# Shaping a minibinder against a Pseudomonas antitoxin

We begin with an 88-residue, largely helical minibinder that rests its second helix against our target, the antitoxin subunit of a Pseudomonas toxin-antitoxin system.

Target sequence: MPVKPAAKKVITKRAAPVSKGQIKQRETTLPEVSYSISDAVRSNSAHQPMVSLLLPGTNTDDRMAVFKATKAGFTLSAVIDLVESVEAFRRHNVLSKIVGLSDRTLARRMKHKDDALTPEQSARALYYAEALEKAQAVFGTRELAENWITKPARGLDGESPIDLLSNPVGYELVTDFLHRIEYGIY

Starting binder: MSIEELVEKIVEEVEDVVFDDELRMLRTMLNHFIFSGNPKAFDIMKRYYEKMKKEKDLNKKFEILLDLLEELDPEGEYKKFIERLKNN

Co-folded model of the target and the binder:
């Protein structure tokens, strides 16, 4: 008695295949995977709009180019554009955490927004941008990703992901946690 | 039963009532709540898993799944996803 009467009522909402031996191995997997693989490889900059704010004109799939741009230093204006584009970053004082300056010192620095930040400040900006983009890819929407990144997580000993992103160990913990959520392993 | 094992058991149990492209988002939602989003998630999911295991009627199993998802998500963070499931 495999998959009977459920199909009648559930067809309007959700249905199992009606033919015997046929389970949910439908065509939706093959065509979408084929198209997605091709487009994702070509369109990476379109899938990383926040990282692209930090690195205008850089192919963000080219990790050596990203490394070189980070070492050269992002501008303060690019980091401000990133932070202003994300509500969670505005609310959680991320700009100050990236630059490591008091609010007063940052206000004075604003007269030199086109000067490069240090490699360390630039790396911190990249941690925030990449973590949020990875979260958005995992959860499917910006709204879900911002909710997740700002809430305390038992898998991070009660820390919110956004509070860990100011150093490389914290970034690693956050991205490993996202991997567990996406794939359910460990 | 481990936390990761419970999520995969639920996903396996509902493979015949959920389309493959929605299973990925379902797994993500379950992992989200069990690891961080709802402190009662393990107990809720375990209770509904036992109900699903006993249910042979696919329509009733799908209704049990919807009840699980709504109980996991009292703030409605995933309401668009749940409505998508109901309408497919």
């Amino acid at each position: 008695m495999p998959v009977k009467p459920a199909a009648k009522k559930v067809i309007t909402k959700r249905a199992a295949p009606v033919s015997k031996g046929q389970i949910k191995q439908r065509e939706t997997t093959l065509p979408e995977v084929s198209y997605s693989i091709s487009d994702a490889v070509r369109s990476n900059s379109a899938h990383q709009p926040m990282v692209s704010l930090l690195l205008p004109g850089t192919n963000t799939d080219d990790r050596m180019a990203v490394f070189k741009a980070t070492k050269a230093g992002f501008t303060l204006s690019a980091v401000i554009d990133l932070v202003e584009s994300v509500e969670a970053f505005r609310r959680h004082n991320v700009l100050s955490k990236i630059v490591g300056l008091s609010d007063r010192t940052l206000a004075r620095r604003m007269k030199h927004k086109d000067d490069a930040l240090t490699p360390e400040q630039s790396a911190r900006a990249l941690y925030y941008a990449e973590a949020l983009e990875k979260a958005q890819a995992v959860f499917g929407t910006r709204e879900l990703a911002e909710n997740w990144i700002t809430k305390p997580a038992r898998g991070l000993d009660g820390e919110s992901p956004i509070d860990l992103l100011s150093n490389p160990v914290g970034y690693e913990l956050v991205t490993d946690f996202l991997h567990r959520i996406e794939y359910g392993i460990y | 039963m481990s936390i990761e094992e419970l999520v995969e058991k639920i996903v396996e149990e509902v493979e015949d009532v959920v389309f493959d492209d929605e299973l990925r988002m379902l797994r993500t939602m379950l992992n989200h709540f069990i690891f961080s989003g709802n402190p009662k998630a393990f107990d809720i999911m375990k209770r509904y898993y036992e109900k699903m295991k006993k249910e042979k009627d696919l329509n009733k199993k799908f209704e049990i799944l919807l009840d699980l998802l709504e109980e996991l998500d009292p703030e409605g963070e995933y309401k668009k996803f749940i409505e998508r499931l109901k309408n497919n």

Along that helix, the binder's T28 and H32 sit against the target's F139, while N31, I34 and F35 hydrogen-bond to the target's I181, R154 and G155, respectively. From a binder loop, E75 and E77 form salt bridges with the target's K151.

Every structure and binding outcome here comes from prediction, not measurement. Each step tests a substitution in the binder against the best design so far, which we call the reference.

## Step 1: Position 28

Changing T to I at position 28 is expected to help. Both side chains rest on the target's V138 and F139, but isoleucine replaces a hydroxyl with hydrocarbon, which probably suits this greasy patch. As the pose adjusts, the binder's R24 gains a salt bridge to the target's E182, and its M25 meets F139. I28 joins the reference.

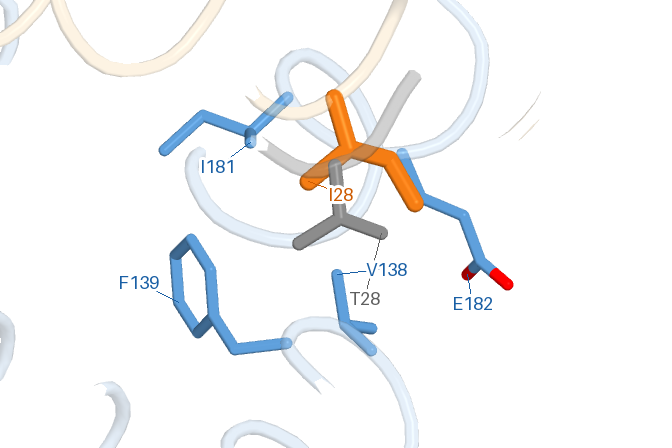
T to I at position 28 beside the target's V138, F139, I181 and E182, with the old side chain gray, the new one orange and target residues blue. These views use one predicted model apiece and draw its polar contacts as dashes; a bond that most other predictions lack is treated as absent in the text.

## Step 2: Position 77

With E to Q at position 77, predicted affinity holds steady. The loop glutamate hydrogen-bonds to the target's N147 and pairs with K151; glutamine only grazes L144 and N147. The salt bridge seems dispensable, though a new contact between the binder's R27 and the target's Y183 may compensate. We keep E77.

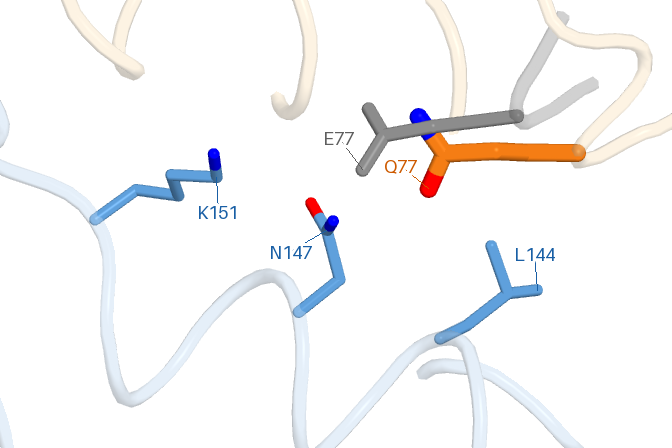
E to Q at position 77, with the target's L144, N147 and K151.

## Step 3: Position 17

Next, V to D at position 17 leaves predicted affinity about the same. Neither residue makes lasting contact with the target from this loop, so the added charge apparently has no partner. V17 stays.

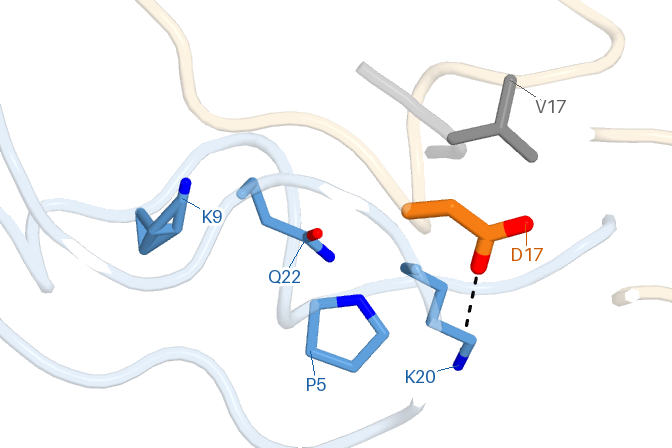
V to D at position 17, with the target's P5, K9, K20 and Q22.

## Step 4: Position 4

E to Y at position 4 is expected to make little difference. In the first helix, glutamate touches the target's I185, and the larger tyrosine also reaches G184 and Y186. More contact brings no evident gain, so E4 remains.

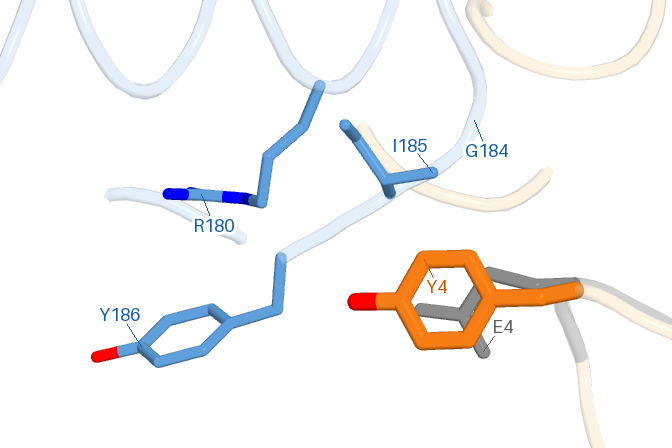
E to Y at position 4 near the target's R180, G184, I185 and Y186, with the old binder laid onto the new pose.

## Step 5: Position 20

Predicted affinity is essentially unchanged by D to S at position 20. Serine gives up a salt bridge from the second helix to the target's K13, suggesting that this pairing contributes little. We retain D20.

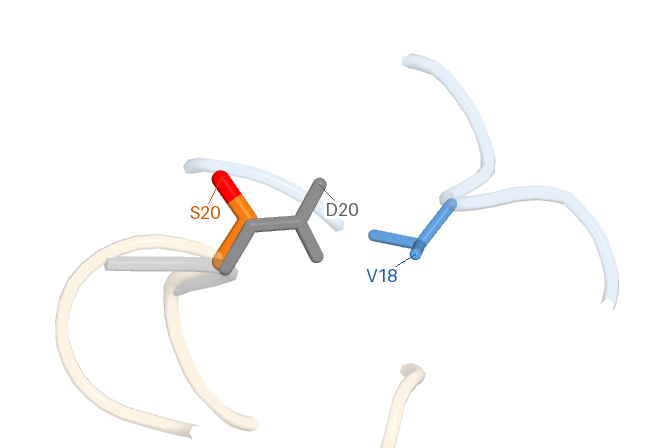
D to S at position 20 near the target's V18, with the old binder laid onto the new pose.

## Step 6: Position 25

M to A at position 25 is expected neither to help nor to hurt. Methionine leans on the target's F139, which alanine no longer reaches. Perhaps the binder's I28 covers that patch well enough. The reference keeps M25.

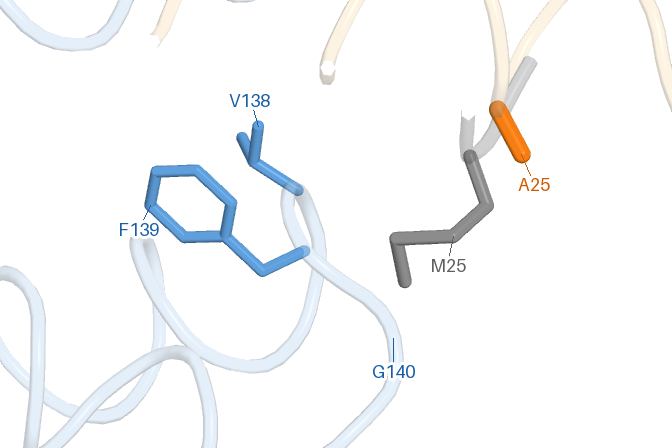
M to A at position 25, with the target's V138, F139 and G140.

## Step 7: Position 16

When we change D to T at position 16, predicted affinity stays level. Aspartate has no regular partner from this loop, and threonine merely brushes the target's K9, presumably too lightly to matter. D16 stays.

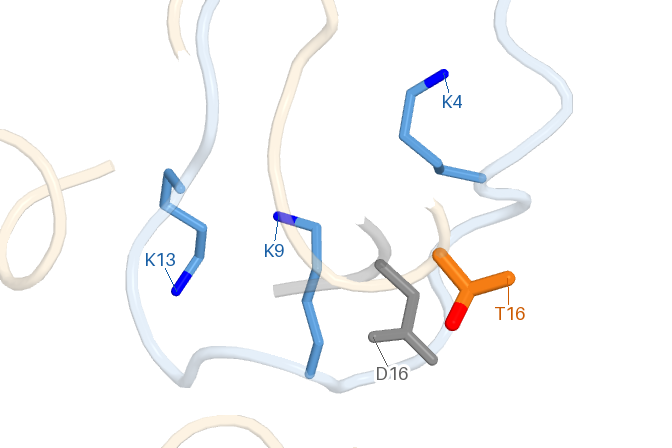
D to T at position 16, with the target's K4, K9 and K13.

## Step 8: Position 87

N to E at position 87 has no clear effect on predicted affinity. Here in the last helix, asparagine makes no sustained target contact, and glutamate just skims the target's V3, which offers no charge to pair with. We keep N87.

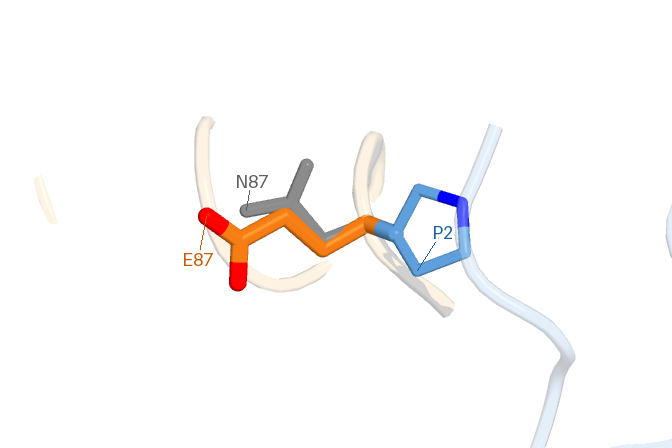
N to E at position 87 near the target's P2, with the old binder laid onto the new pose.

## Step 9: Position 24

For R to N at position 24, predicted affinity decreases. Short, neutral asparagine cannot replace arginine's salt bridge to the target's E182. The pose also moves, and the binder's F35 loses contact with the target's F177, so the arginine may help seat the whole second helix. R24 remains.

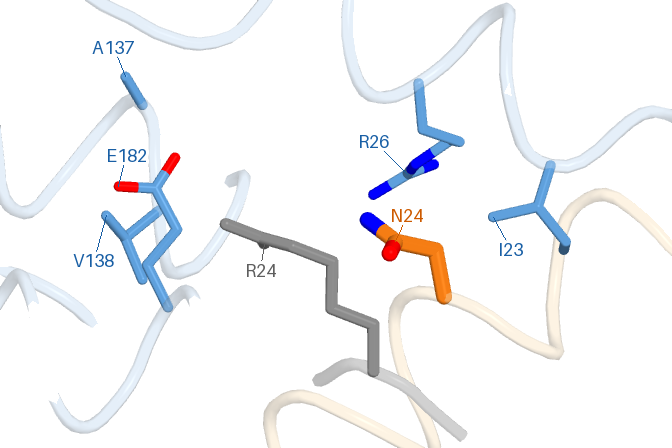
R to N at position 24, with the target's I23, R26, A137, V138 and E182.

## Step 10: Position 39

With P to E at position 39, predicted affinity increases. Both residues only graze the target's R154, so the contacts don't explain why. A negative charge near arginine might be favorable, or removing proline might relax this loop, but no salt bridge appears. We carry E39 forward.

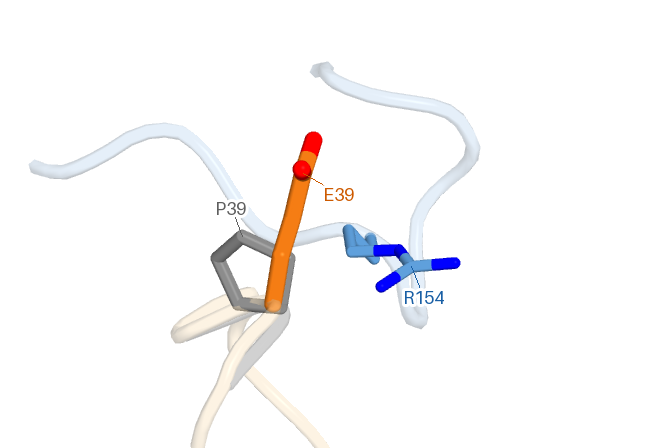
P to E at position 39 near the target's R154, with the old binder laid onto the new pose.

## Step 11: Position 62

Changing F to V at position 62 leaves predicted affinity roughly where it is. Phenylalanine, in the fourth helix, has no stable target contact, and valine only brushes the target's V10 in a shifted pose. The site looks peripheral, and F62 stays.

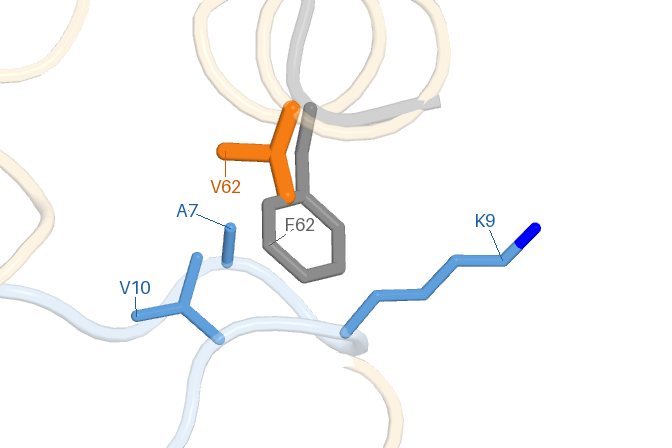
F to V at position 62 near the target's A7, K9 and V10, with the old binder laid onto the new pose.

## Step 12: Position 31

N to L at position 31 is expected to hurt badly. Asparagine nestles against the target's I181 and hydrogen-bonds to its backbone. Leucine is similar in size but lacks the amide, and the prediction no longer places the binder reliably. That hydrogen bond is probably an anchor, so we keep N31.

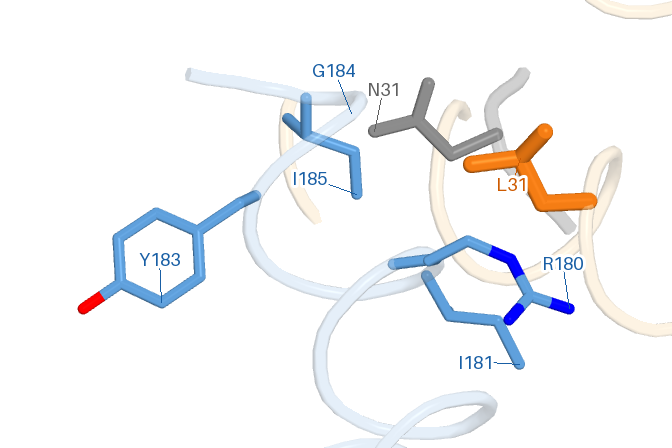
N to L at position 31, with the target's R180, I181, Y183, G184 and I185.

## Step 13: Position 77

Predicted affinity decreases with E to K at position 77. Lysine lies against the target's N147, and the salt bridge to K151 is gone. The binder's R27 picks up the target's Y183, but its E75 loses K151 and its F35 loses the backbone bond to G155. Since neutral glutamine is tolerated, repulsion from K151 is the likelier cause than the missing bridge alone. E77 stays.

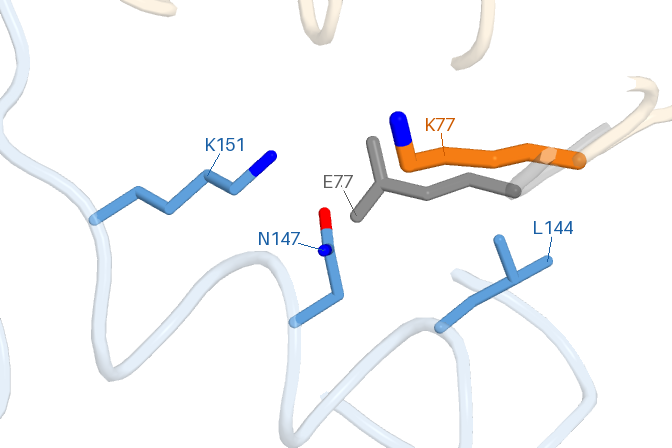
E to K at position 77, with the target's L144, N147 and K151.

## Step 14: Position 35

F to W at position 35 is expected to help greatly. Phenylalanine contacts the target's F177 and makes a backbone hydrogen bond with G155. Tryptophan preserves both, lies against R154 and G155, and adds a backbone bond to R154. The broader ring plausibly fills this site better and settles the main chain against the target's loop. W35 enters the reference.

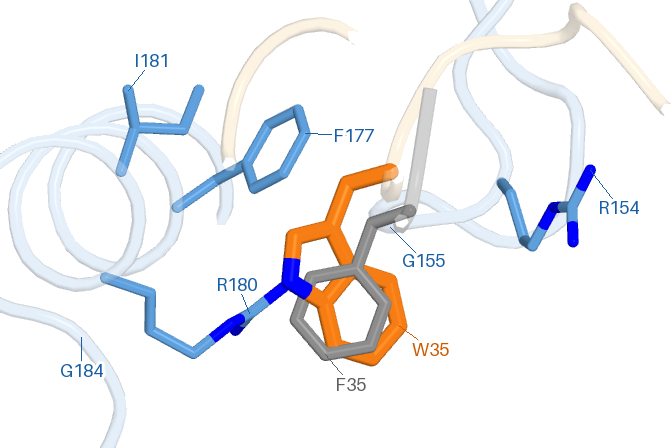
F to W at position 35, with the target's R154, G155, F177, R180, I181 and G184.

## Step 15: Position 24

Under R to F at position 24, predicted affinity decreases sharply. The salt bridge to the target's E182 disappears, and the ring finds no lasting partner. Together with the asparagine result, this suggests a need for positive charge and reach, which bulk cannot supply. We retain R24.

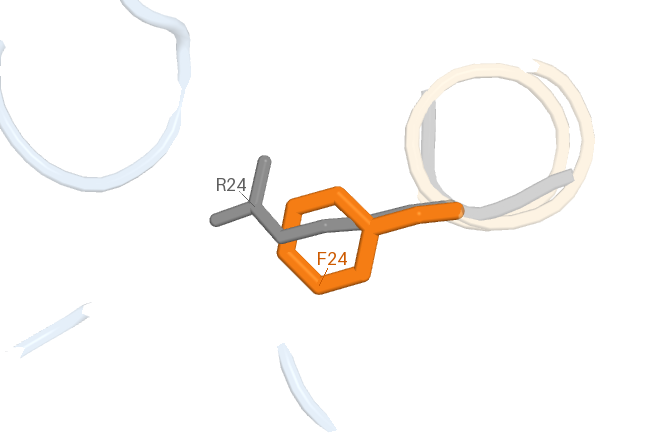
R to F at position 24, with the old binder laid onto the new pose and no target residue close enough to draw.

## Step 16: Position 28

I to K at position 28 is expected to hurt severely. Isoleucine sits against the target's V138, F139 and E182; with lysine, no trustworthy placement emerges. Although E182 could in principle pair with it, burying a charge on this hydrophobic patch probably costs too much. I28 stays.

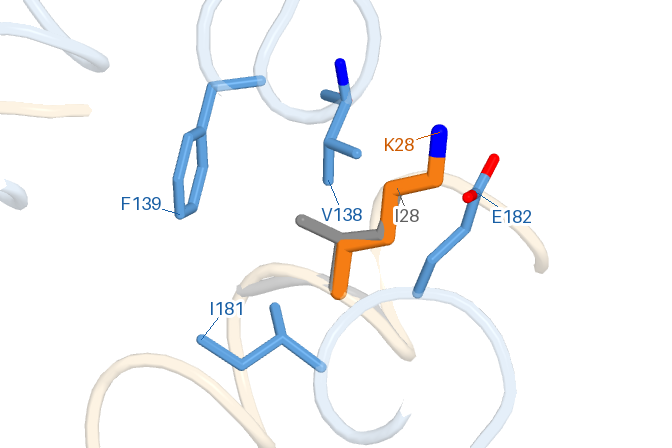
I to K at position 28 beside the target's V138, F139, I181 and E182, with the variant laid onto the earlier design's pose.

## What this target wants

Our best design combines T to I at position 28, P to E at position 39 and F to W at position 35. Its modelled interface is confident, and its predicted affinity is far above that of the start.

Final binder: MSIEELVEKIVEEVEDVVFDDELRMLRIMLNHFIWSGNEKAFDIMKRYYEKMKKEKDLNKKFEILLDLLEELDPEGEYKKFIERLKNN

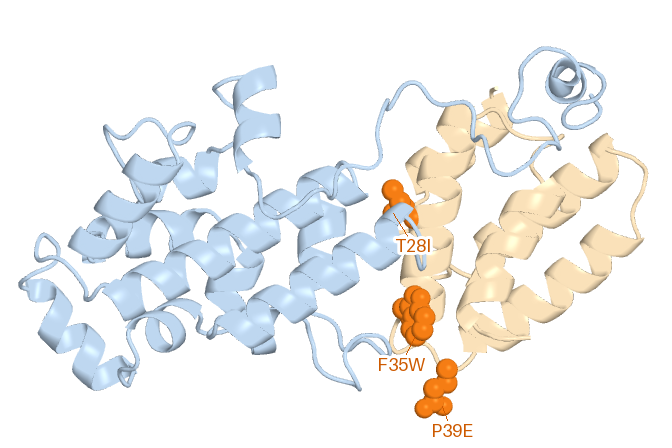
The whole final complex, with the target pale blue, the binder pale orange and side chains that differ from the start as orange spheres.

The predictions favor an interface carried by the binder's second helix. They call for arginine at position 24 to reach the target's E182, hydrophobic isoleucine at 28 over V138 and F139, asparagine at 31 to bond with the backbone of I181, and tryptophan at 35 against R154, G155 and F177.

In the binder's loops, they prefer glutamate to proline at 39, for uncertain reasons, and accept an acidic or neutral polar residue at 77, near the target's K151. The substitutions tried at 4, 16, 17, 20, 25, 62 and 87 matter little. What the predictions advise against is removing the positive charge at 24, replacing the amide at 31 with hydrocarbon, or putting lysine at 28 or 77.